# Fitting an antibody to a charged face of a Cro/CI family regulator

How can a binder complement a surface where positive and negative charges lie side by side? This mostly helical site, on a Cro/CI family transcriptional regulator from Pseudomonadaceae, mixes arginine and lysine with glutamate and neutral amides. A charge that attracts one neighbour may repel the next, and a buried polar group needs a partner to replace the water it loses.

Target sequence: MQSCAIGERLREERERFGWNQEELGQLGGVNRNTQGKYEKGDRSPDAAYLAALAEKGVDVLYVLTGERKPQAPGDISAEETQLVTRYRRMSAEARVTIDSVSEALASFNK

Starting antibody Fv: VH: EVTLKESGPALVKPTQTLTLTCTFSGFSLSDIRVKVGWIRQPPGKALEWLANINYDDKKHYNPSLKNRLTISKDTSKNQVVLTMTNMDPVDTATYYCARIRSRGFDVWGQGTMVTVSS VL: DIQMTQSPSSLSASVGDRVTITCLASEDLDDDLAWYQQKPGKAPKLLIYAASKLQSGVPSRFSGSGSGTDYTLTISSLQPEDFATYYCQQYNSNEFTFGGGTKVEIK

This is the structural model for those sequences.
Amino acid sequence: MQSCAIGERLREERERFGWNQEELGQLGGVNRNTQGKYEKGDRSPDAAYLAALAEKGVDVLYVLTGERKPQAPGDISAEETQLVTRYRRMSAEARVTIDSVSEALASFNK
Amino acid sequence: EVTLKESGPALVKPTQTLTLTCTFSGFSLSDIRVKVGWIRQPPGKALEWLANINYDDKKHYNPSLKNRLTISKDTSKNQVVLTMTNMDPVDTATYYCARIRSRGFDVWGQGTMVTVSS
Amino acid sequence: DIQMTQSPSSLSASVGDRVTITCLASEDLDDDLAWYQQKPGKAPKLLIYAASKLQSGVPSRFSGSGSGTDYTLTISSLQPEDFATYYCQQYNSNEFTFGGGTKVEIK
């Protein structure tokens, strides 16, 4: 069933990040029991849950479809290098803001 | 190489507050996968989990000791600090700090023995 | 919180024996369970995580199995260096719990 496959890939992503079920549930706005049901395929996660997970870097396309995002070759572009350079010069407070904004934008503009 | 080392007093009197510091190297608490925790072991007895602190400063405590424990971190110093109030002779134990970087406590400090006696 | 019942509390075995240690949880752990080995005077060492996955550098004679609430650590052929105390630990919830430990003594 598609729900079982989604649940298995959700667990796979959780383990990739080193989270337990309670932590992933909290990130997605659900309790530990609901997270367990998602991972077993007994209940399907909704869009709000998946959006929250995407903000934390979960590959929600993989969770839904089984297809991973293509990985870039080992190099980063000059534009990406400049972005990293600016980030490294930021205060801790500014970095937190950029982390939140970049996470949200990456989730929407794939 | 990943290391953790516990430091603090070897002897504490009943009712006093214990402060333990875990100094670590080879990893960062800024890593989204990382937690540092404290575990104790009374002589000849089982391991008992005390507290964890996550990369994002979320904290979790053993419910039976929650009112006595405070965990904090200083990422710039690579330190995690545990404070335990109102010490009693039953709290005599070896105290360990340990890292989680995925699942399970994969690297442990050597432990520090704390004796609580008058 | 999730209670962990570990059995037996101790056992004696000979080199070459198959040793089995059991850990029962009060709630479904969904494989969020680790096994540790502790030798006298030393810190614990992670053996198994995710119920069945071997930590790097751990000999293949160690294995973990089980699911739900029932988990088992097996040593397929006990070696002299394996006498130690073994602990299970759940990390399914944010309030971690260790089992009571199993002391393995060599006859």

All structures here are computed, and each verdict on binding is a prediction drawn from the modelled interface, with nothing measured. Antibody residues carry HC (heavy chain) or LC (light chain), and unprefixed residues belong to the target. Numbering is sequential along each chain. Each step makes swaps in the current lead, the best design up to that point.

## Step 1

What does HC p.Ser30Thr / LC p.Asp30Tyr, in the first binding loop of each chain, do to the starting design?

Predicted binding is stronger, and this becomes the current lead. LC Asp30 forms a salt bridge with Arg11 and a hydrogen bond with Gln21, but lies near the like-charged Glu39. Tyrosine gives up those two bonds, keeps the backbone bond to Arg11 and the packing against Gln21, and adds packing against Gly36 and Lys40. Broader contact and less repulsion plausibly help. HC position 30 has no stable target contact before or after, though the swaps are not tested separately.

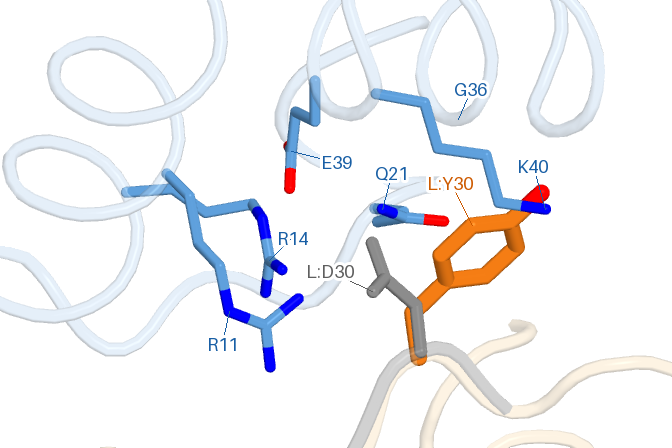
LC p.Asp30Tyr, with the old side chain gray, the new one orange, and target residues including Arg11, Gln21, Glu39 and Lys40 blue. The close-ups each come from a single predicted structure, whose polar contacts are dashed; the text counts only contacts that most of the models share.

## Step 2

What follows when LC p.Asn92Phe / LC p.Asn94Ala replaces two amides in CDR-L3?

The pair is predicted to be neutral and is not kept. Side-chain hydrogen bonds from LC Asn92 to Gln21 and Arg32, and from LC Asn94 to Asn20 and Gln26, disappear. However, phenylalanine rests against Gln21 and Arg32, both positions retain backbone bonds to Glu22, and LC Asp32 gains a salt bridge to Arg11. Gains and losses seem to cancel.

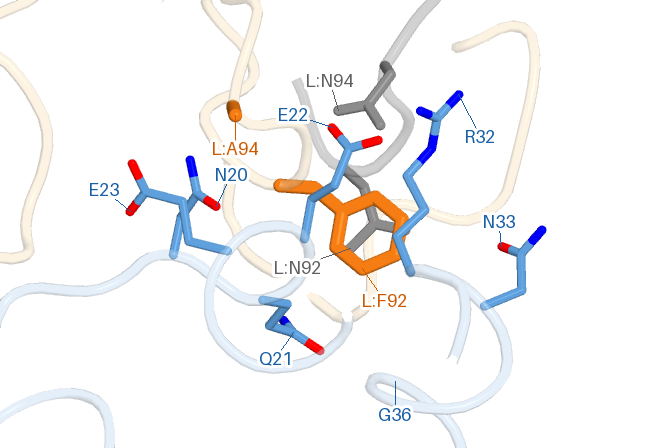
LC p.Asn92Phe / LC p.Asn94Ala near Asn20, Gln21, Glu22 and Arg32.

## Step 3

How does LC p.Glu27Asp / LC p.Asn92Glu / LC p.Asn94Lys, spanning CDR-L1 and CDR-L3, fare?

Predicted affinity decreases sharply, and the current lead stands. The variant has no reliable modelled placement, so only the old contacts offer clues. Shortening LC Glu27 could strain its salt bridge to Arg32, while the other swaps put charges where neutral amides bond to Asn20, Gln21, Gln26 and Arg32.

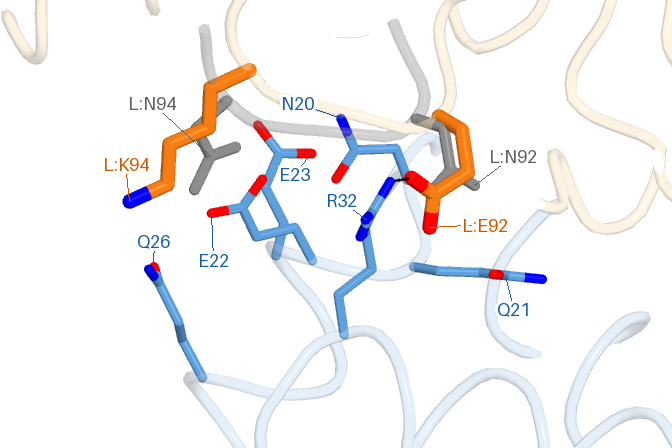
LC p.Asn92Glu / LC p.Asn94Lys with Asn20, Gln21, Glu22 and Arg32.

## Step 4

What comes of LC p.Tyr30Leu / LC p.Tyr91Gln / LC p.Ser93Asn in the same two loops?

It scores far below the current lead and is dropped. The swaps remove the ring lying against Gln21, Gly36 and Lys40 and alter two residues whose backbones bond to Asn20. Side chains can influence backbone shape, but the new complex is too uncertain to show whether that happens here.

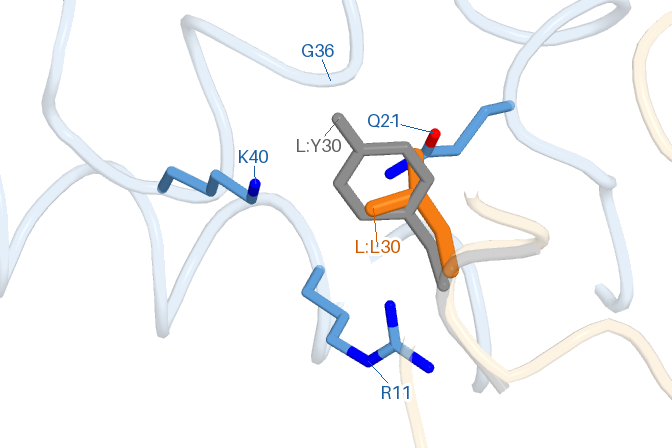
LC p.Tyr30Leu, overlaid on the earlier design's pose, beside Arg11, Gln21, Gly36 and Lys40.

## Step 5

What does LC p.Tyr30Leu do alone?

The swap is predicted to impair binding, so tyrosine stays. Leucine keeps the backbone bond to Arg11 and still meets Gln21, Gly36 and Lys40, so the contacts do not explain the difference. A flat ring may simply fit better than a branched chain. The larger loss in step 4 suggests that its CDR-L3 swaps add a cost.

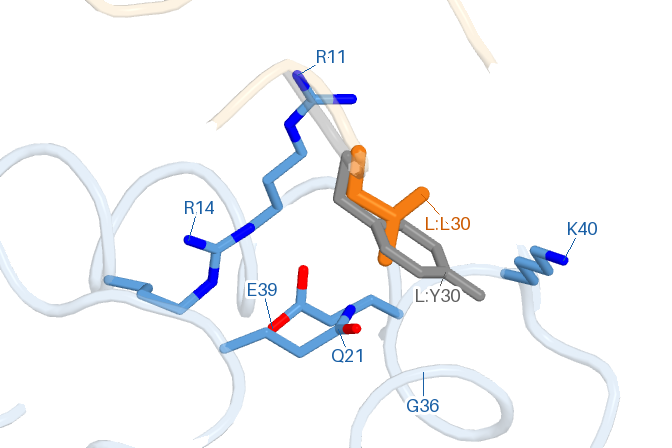
LC p.Tyr30Leu, with the old binder overlaid on the new pose, near Gln21, Gly36 and Lys40.

## Step 6

How does the interface respond to LC p.Glu27Tyr / LC p.Tyr91Leu / LC p.Asn92Tyr?

Predicted binding is weaker, and the set is discarded. LC position 27 loses its salt bridge to Arg32, and LC position 91 its backbone bond to Asn20. LC Tyr92 lies against Gln21 and Arg32 and bonds to the backbones of Arg32 and Asn33, apparently without making up for the losses.

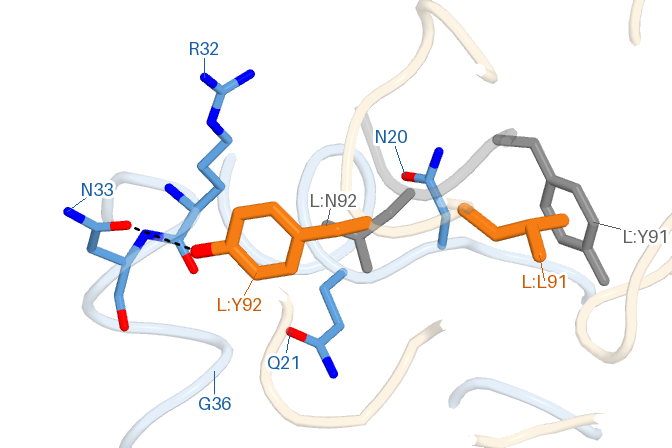
LC p.Asn92Tyr / LC p.Tyr91Leu among Asn20, Gln21, Arg32 and Asn33.

## Step 7

What is the effect of HC p.Ile32Phe / LC p.Asp31Tyr / LC p.Asp32Ile, in CDR-H1 and CDR-L1?

The combination is predicted to be deleterious and is not carried forward. In the current lead, HC Ile32 only grazes Trp19 and Lys56, whereas LC Asp31 and LC Asp32 form salt bridges with Arg11 and Arg14, respectively. Removing both acids is a plausible cause, though no dependable pose confirms it.

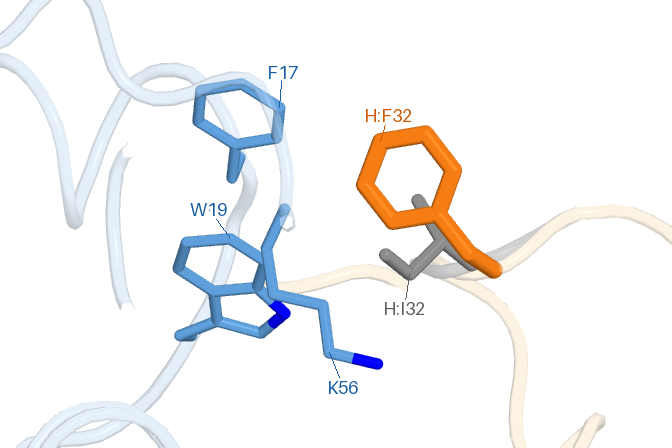
HC p.Ile32Phe, overlaid on the earlier design's pose, with Phe17, Trp19 and Lys56.

## Step 8

Where does the aromatic set HC p.Arg33Phe / LC p.Tyr30Trp / LC p.Asp31Tyr rank?

It scores below the current lead, which is retained. The swaps replace HC Arg33, which rests on Phe17, enlarge the ring beside Gly36, and remove an acid paired with Arg11. With the new arrangement unresolved, the loss cannot be assigned to any one of them.

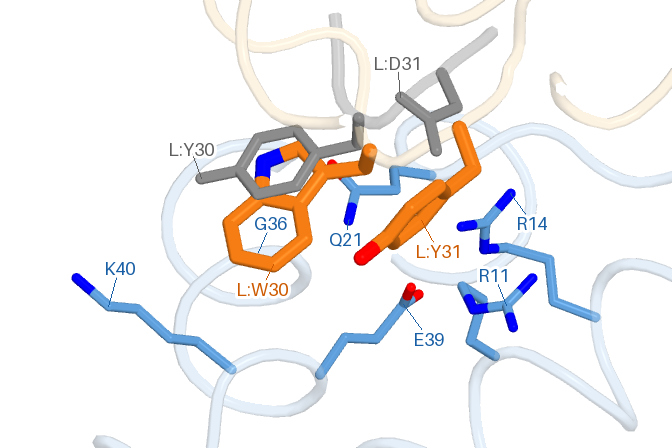
LC p.Tyr30Trp / LC p.Asp31Tyr near Arg11, Arg14, Gly36 and Lys40.

## Step 9

What happens when LC p.Tyr30Lys brings a positive charge into CDR-L1?

Predicted affinity decreases greatly, and the swap is rejected. Lysine lacks the ring that covers Gln21, Gly36 and Lys40. Although Glu39 is nearby, so are Arg11 and Lys40, and repulsion may dominate. This remains an inference, since the variant cannot be placed with confidence.

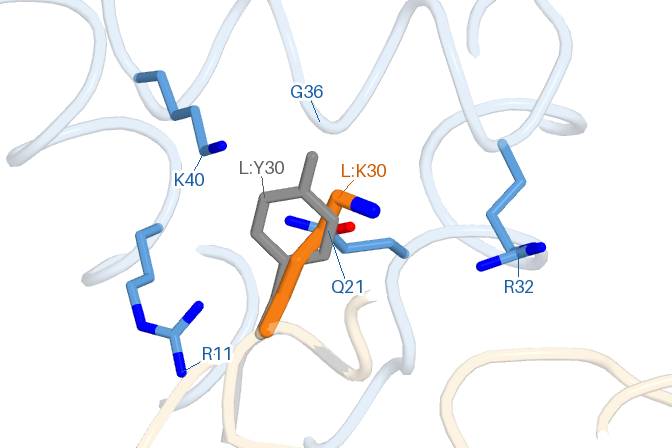
LC p.Tyr30Lys, overlaid on the earlier design's pose, beside Arg11, Gln21, Arg32 and Lys40.

## Step 10

How does LC p.Asp32Asn, an acid-to-amide swap in that loop, compare?

It is predicted to be strongly deleterious, so aspartate remains. Asparagine is similar in size but cannot form the salt bridge to Arg14. No trustworthy pose emerges, but the result suggests that negative charge matters here, consistent with step 7.

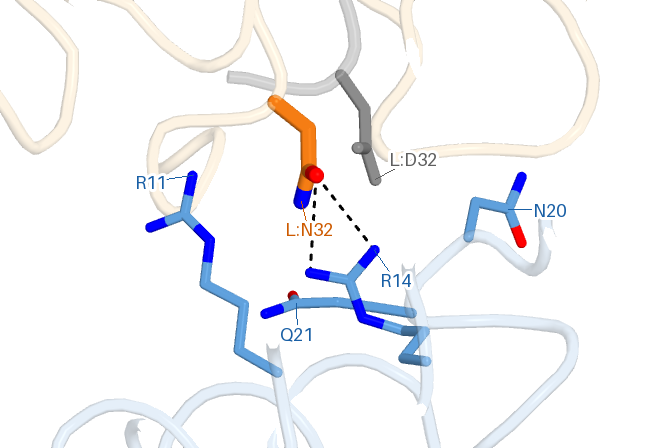
LC p.Asp32Asn with Arg11, Arg14, Asn20 and Gln21.

## Step 11

What results from HC p.Arg33Tyr / LC p.Tyr30Asp, which includes a return to a starting residue?

The pair is predicted to impair binding and is set aside. HC Tyr33 leans on Trp19, where the arginine meets Phe17. LC Asp30 forms salt bridges with Arg11 and Arg14, but again sits near Glu39 and lacks the packing on Gly36 and Lys40. This agrees with step 1, although the HC swap may contribute.

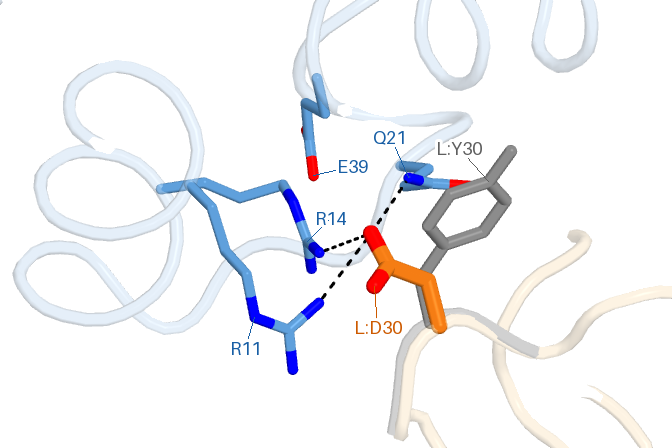
LC p.Tyr30Asp, with the old binder overlaid on the new pose, near Arg11, Arg14, Gln21 and Glu39.

## Step 12

What does HC p.Phe105Leu, in CDR-H3, change?

Predicted affinity increases, making this the current lead. Neither side chain touches the target steadily, so the effect is probably indirect, perhaps a shift in how the loops sit. HC Arg33 gains packing against Arg16 and Gly18, and HC Lys35 bonds to the Gly18 backbone. Meanwhile, the salt bridges from LC Asp32 to Arg14 and LC Lys53 to Glu15 disappear, as does the LC Tyr91 bond to Asn20. The lesson of step 10 may therefore concern local charge more than one particular bridge.

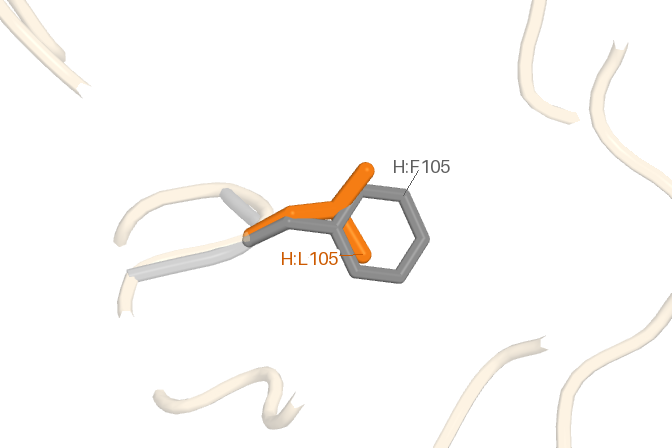
HC p.Phe105Leu, with the old binder overlaid on the new pose and no target residue close enough to draw.

## Step 13

How does HC p.His60Phe, exchanging one ring for another in CDR-H2, perform?

Predicted binding is weaker, and histidine is kept. HC His60 both hydrogen-bonds to Glu23 and packs against it, whereas phenylalanine has no side-chain donor and hardly reaches it. Nearby bonds from HC Tyr55 to the Phe17 backbone and HC Asp56 to Trp19 also vanish. Glu23 appears to prefer a polar partner.

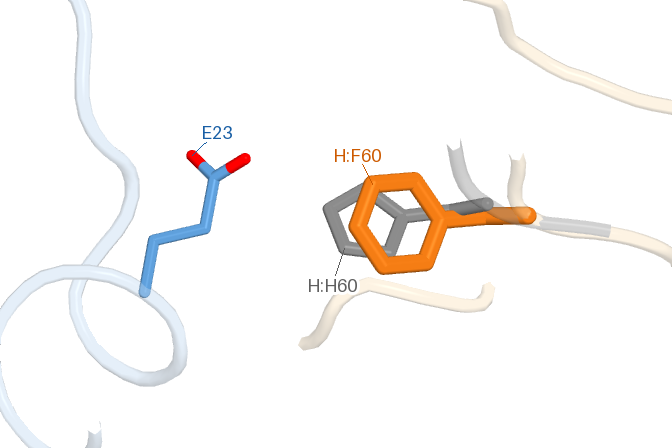
HC p.His60Phe beside Glu23.

## Step 14

What is the outcome of HC p.His60Tyr / HC p.Leu105Phe / LC p.Tyr30Asp?

This variant scores far below the current lead and is dropped. HC Tyr60 only brushes Glu23 and Gln26, and HC Arg33 loses its packing on Arg16 and Gly18. LC Asp30 regains the Arg11 salt bridge but lies near Glu39 and forfeits the ring's contacts with Asn33, Gly36 and Lys40. Because two retained swaps are reversed together, this says little about HC Tyr60 itself.

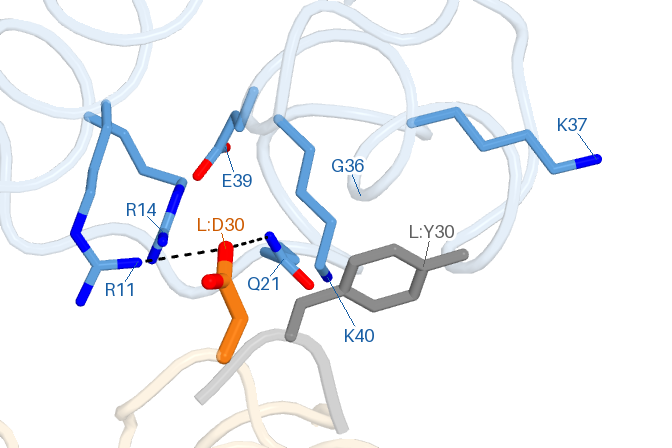
LC p.Tyr30Asp among Arg11, Gln21, Gly36, Glu39 and Lys40.

## Step 15

How does HC p.Asp56Met / LC p.Tyr30His / LC p.Asn92Leu, spread over three loops, fare?

It is predicted to be deleterious, leaving the current lead unchanged. HC Met56 loses the hydrogen bond to Trp19. LC His30 still meets Asn33 and Gly36 but no longer Lys40, and LC Leu92 touches Gln21 and Arg32 without the amide's hydrogen bonds. HC Asn54 also loses its bond to Glu23. Any of these losses could contribute.

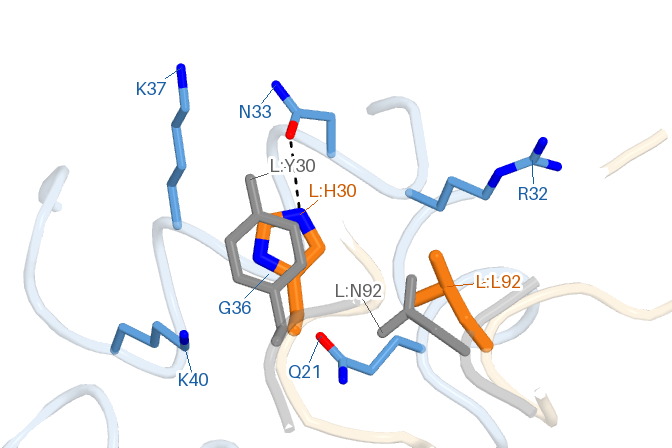
LC p.Tyr30His / LC p.Asn92Leu near Gln21, Arg32, Asn33, Gly36 and Lys40.

## Step 16

What follows from HC p.Tyr55His / HC p.His60Tyr / LC p.Leu29Val, in CDR-H2 and CDR-L1?

The set is predicted to improve binding and becomes the current lead. Here HC Tyr60 keeps both the hydrogen bond and the packing with Glu23, plausibly because its hydroxyl supplies the donor that phenylalanine lacks. HC His55 gives up the bond to the Phe17 backbone, and LC Val29, like leucine, only skims Arg32. These contacts do not explain the gain, and no single swap can be credited.

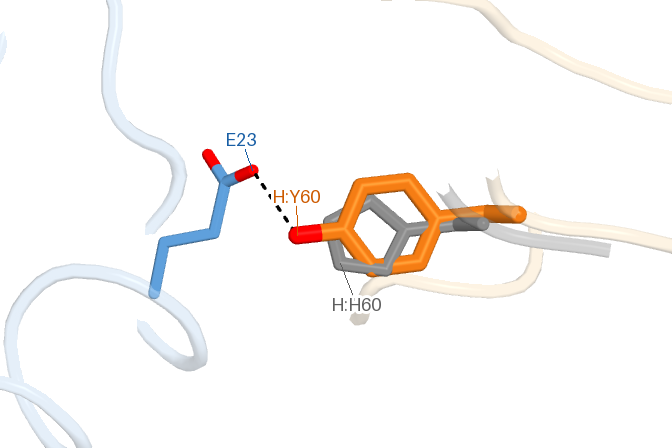
HC p.His60Tyr beside Glu23.

## The resulting design

The best design overall comes from step 16. It carries HC p.Ser30Thr / HC p.Tyr55His / HC p.His60Tyr / HC p.Phe105Leu / LC p.Leu29Val / LC p.Asp30Tyr. Its predicted binding is far stronger than that of the start, with moderate confidence in the modelled interface.

Final sequence: VH: EVTLKESGPALVKPTQTLTLTCTFSGFSLTDIRVKVGWIRQPPGKALEWLANINHDDKKYYNPSLKNRLTISKDTSKNQVVLTMTNMDPVDTATYYCARIRSRGLDVWGQGTMVTVSS VL: DIQMTQSPSSLSASVGDRVTITCLASEDVYDDLAWYQQKPGKAPKLLIYAASKLQSGVPSRFSGSGSGTDYTLTISSLQPEDFATYYCQQYNSNEFTFGGGTKVEIK

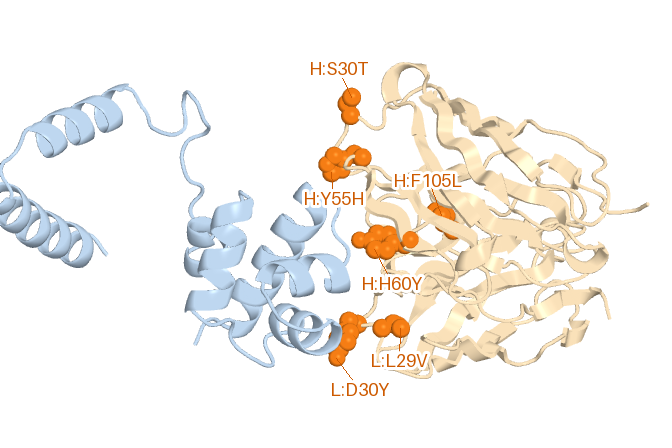
The final complex, with the target pale blue, the binder pale orange, and side chains that differ from the start as orange spheres.

## What this target wants from a binder

On the light chain, the predictions favor tyrosine at LC position 30, lying against Asn33, Gly36 and Lys40. The acidic LC Glu27 pairs with Arg32, while the small polar LC Asn92, LC Ser93 and LC Asn94 hold Asn20, Gln21 and Glu22. Some of those bonds use the backbone, which may explain why LC Phe92 with LC Ala94 is tolerated. Aspartate is favored over asparagine at LC position 32, although its salt bridge is absent from the final model.

On the heavy chain, the favored design surrounds Glu23 with the positive HC Lys35, the amide of HC Asn54, and a hydrogen-bonding ring, histidine or tyrosine, at HC position 60. HC Ile32 and HC Arg33 supply packing against Phe17 and Arg16. Leucine is preferred to phenylalanine at HC position 105, despite having no steady target contact.

The predictions argue against lysine or leucine at LC position 30 and phenylalanine at HC position 60. Less directly, because the evidence comes from combined swaps, they discourage restoring LC Asp30, adding charges at LC positions 92 and 94, and trading the arginine-facing acids at LC positions 27, 31 and 32 for bulky uncharged side chains.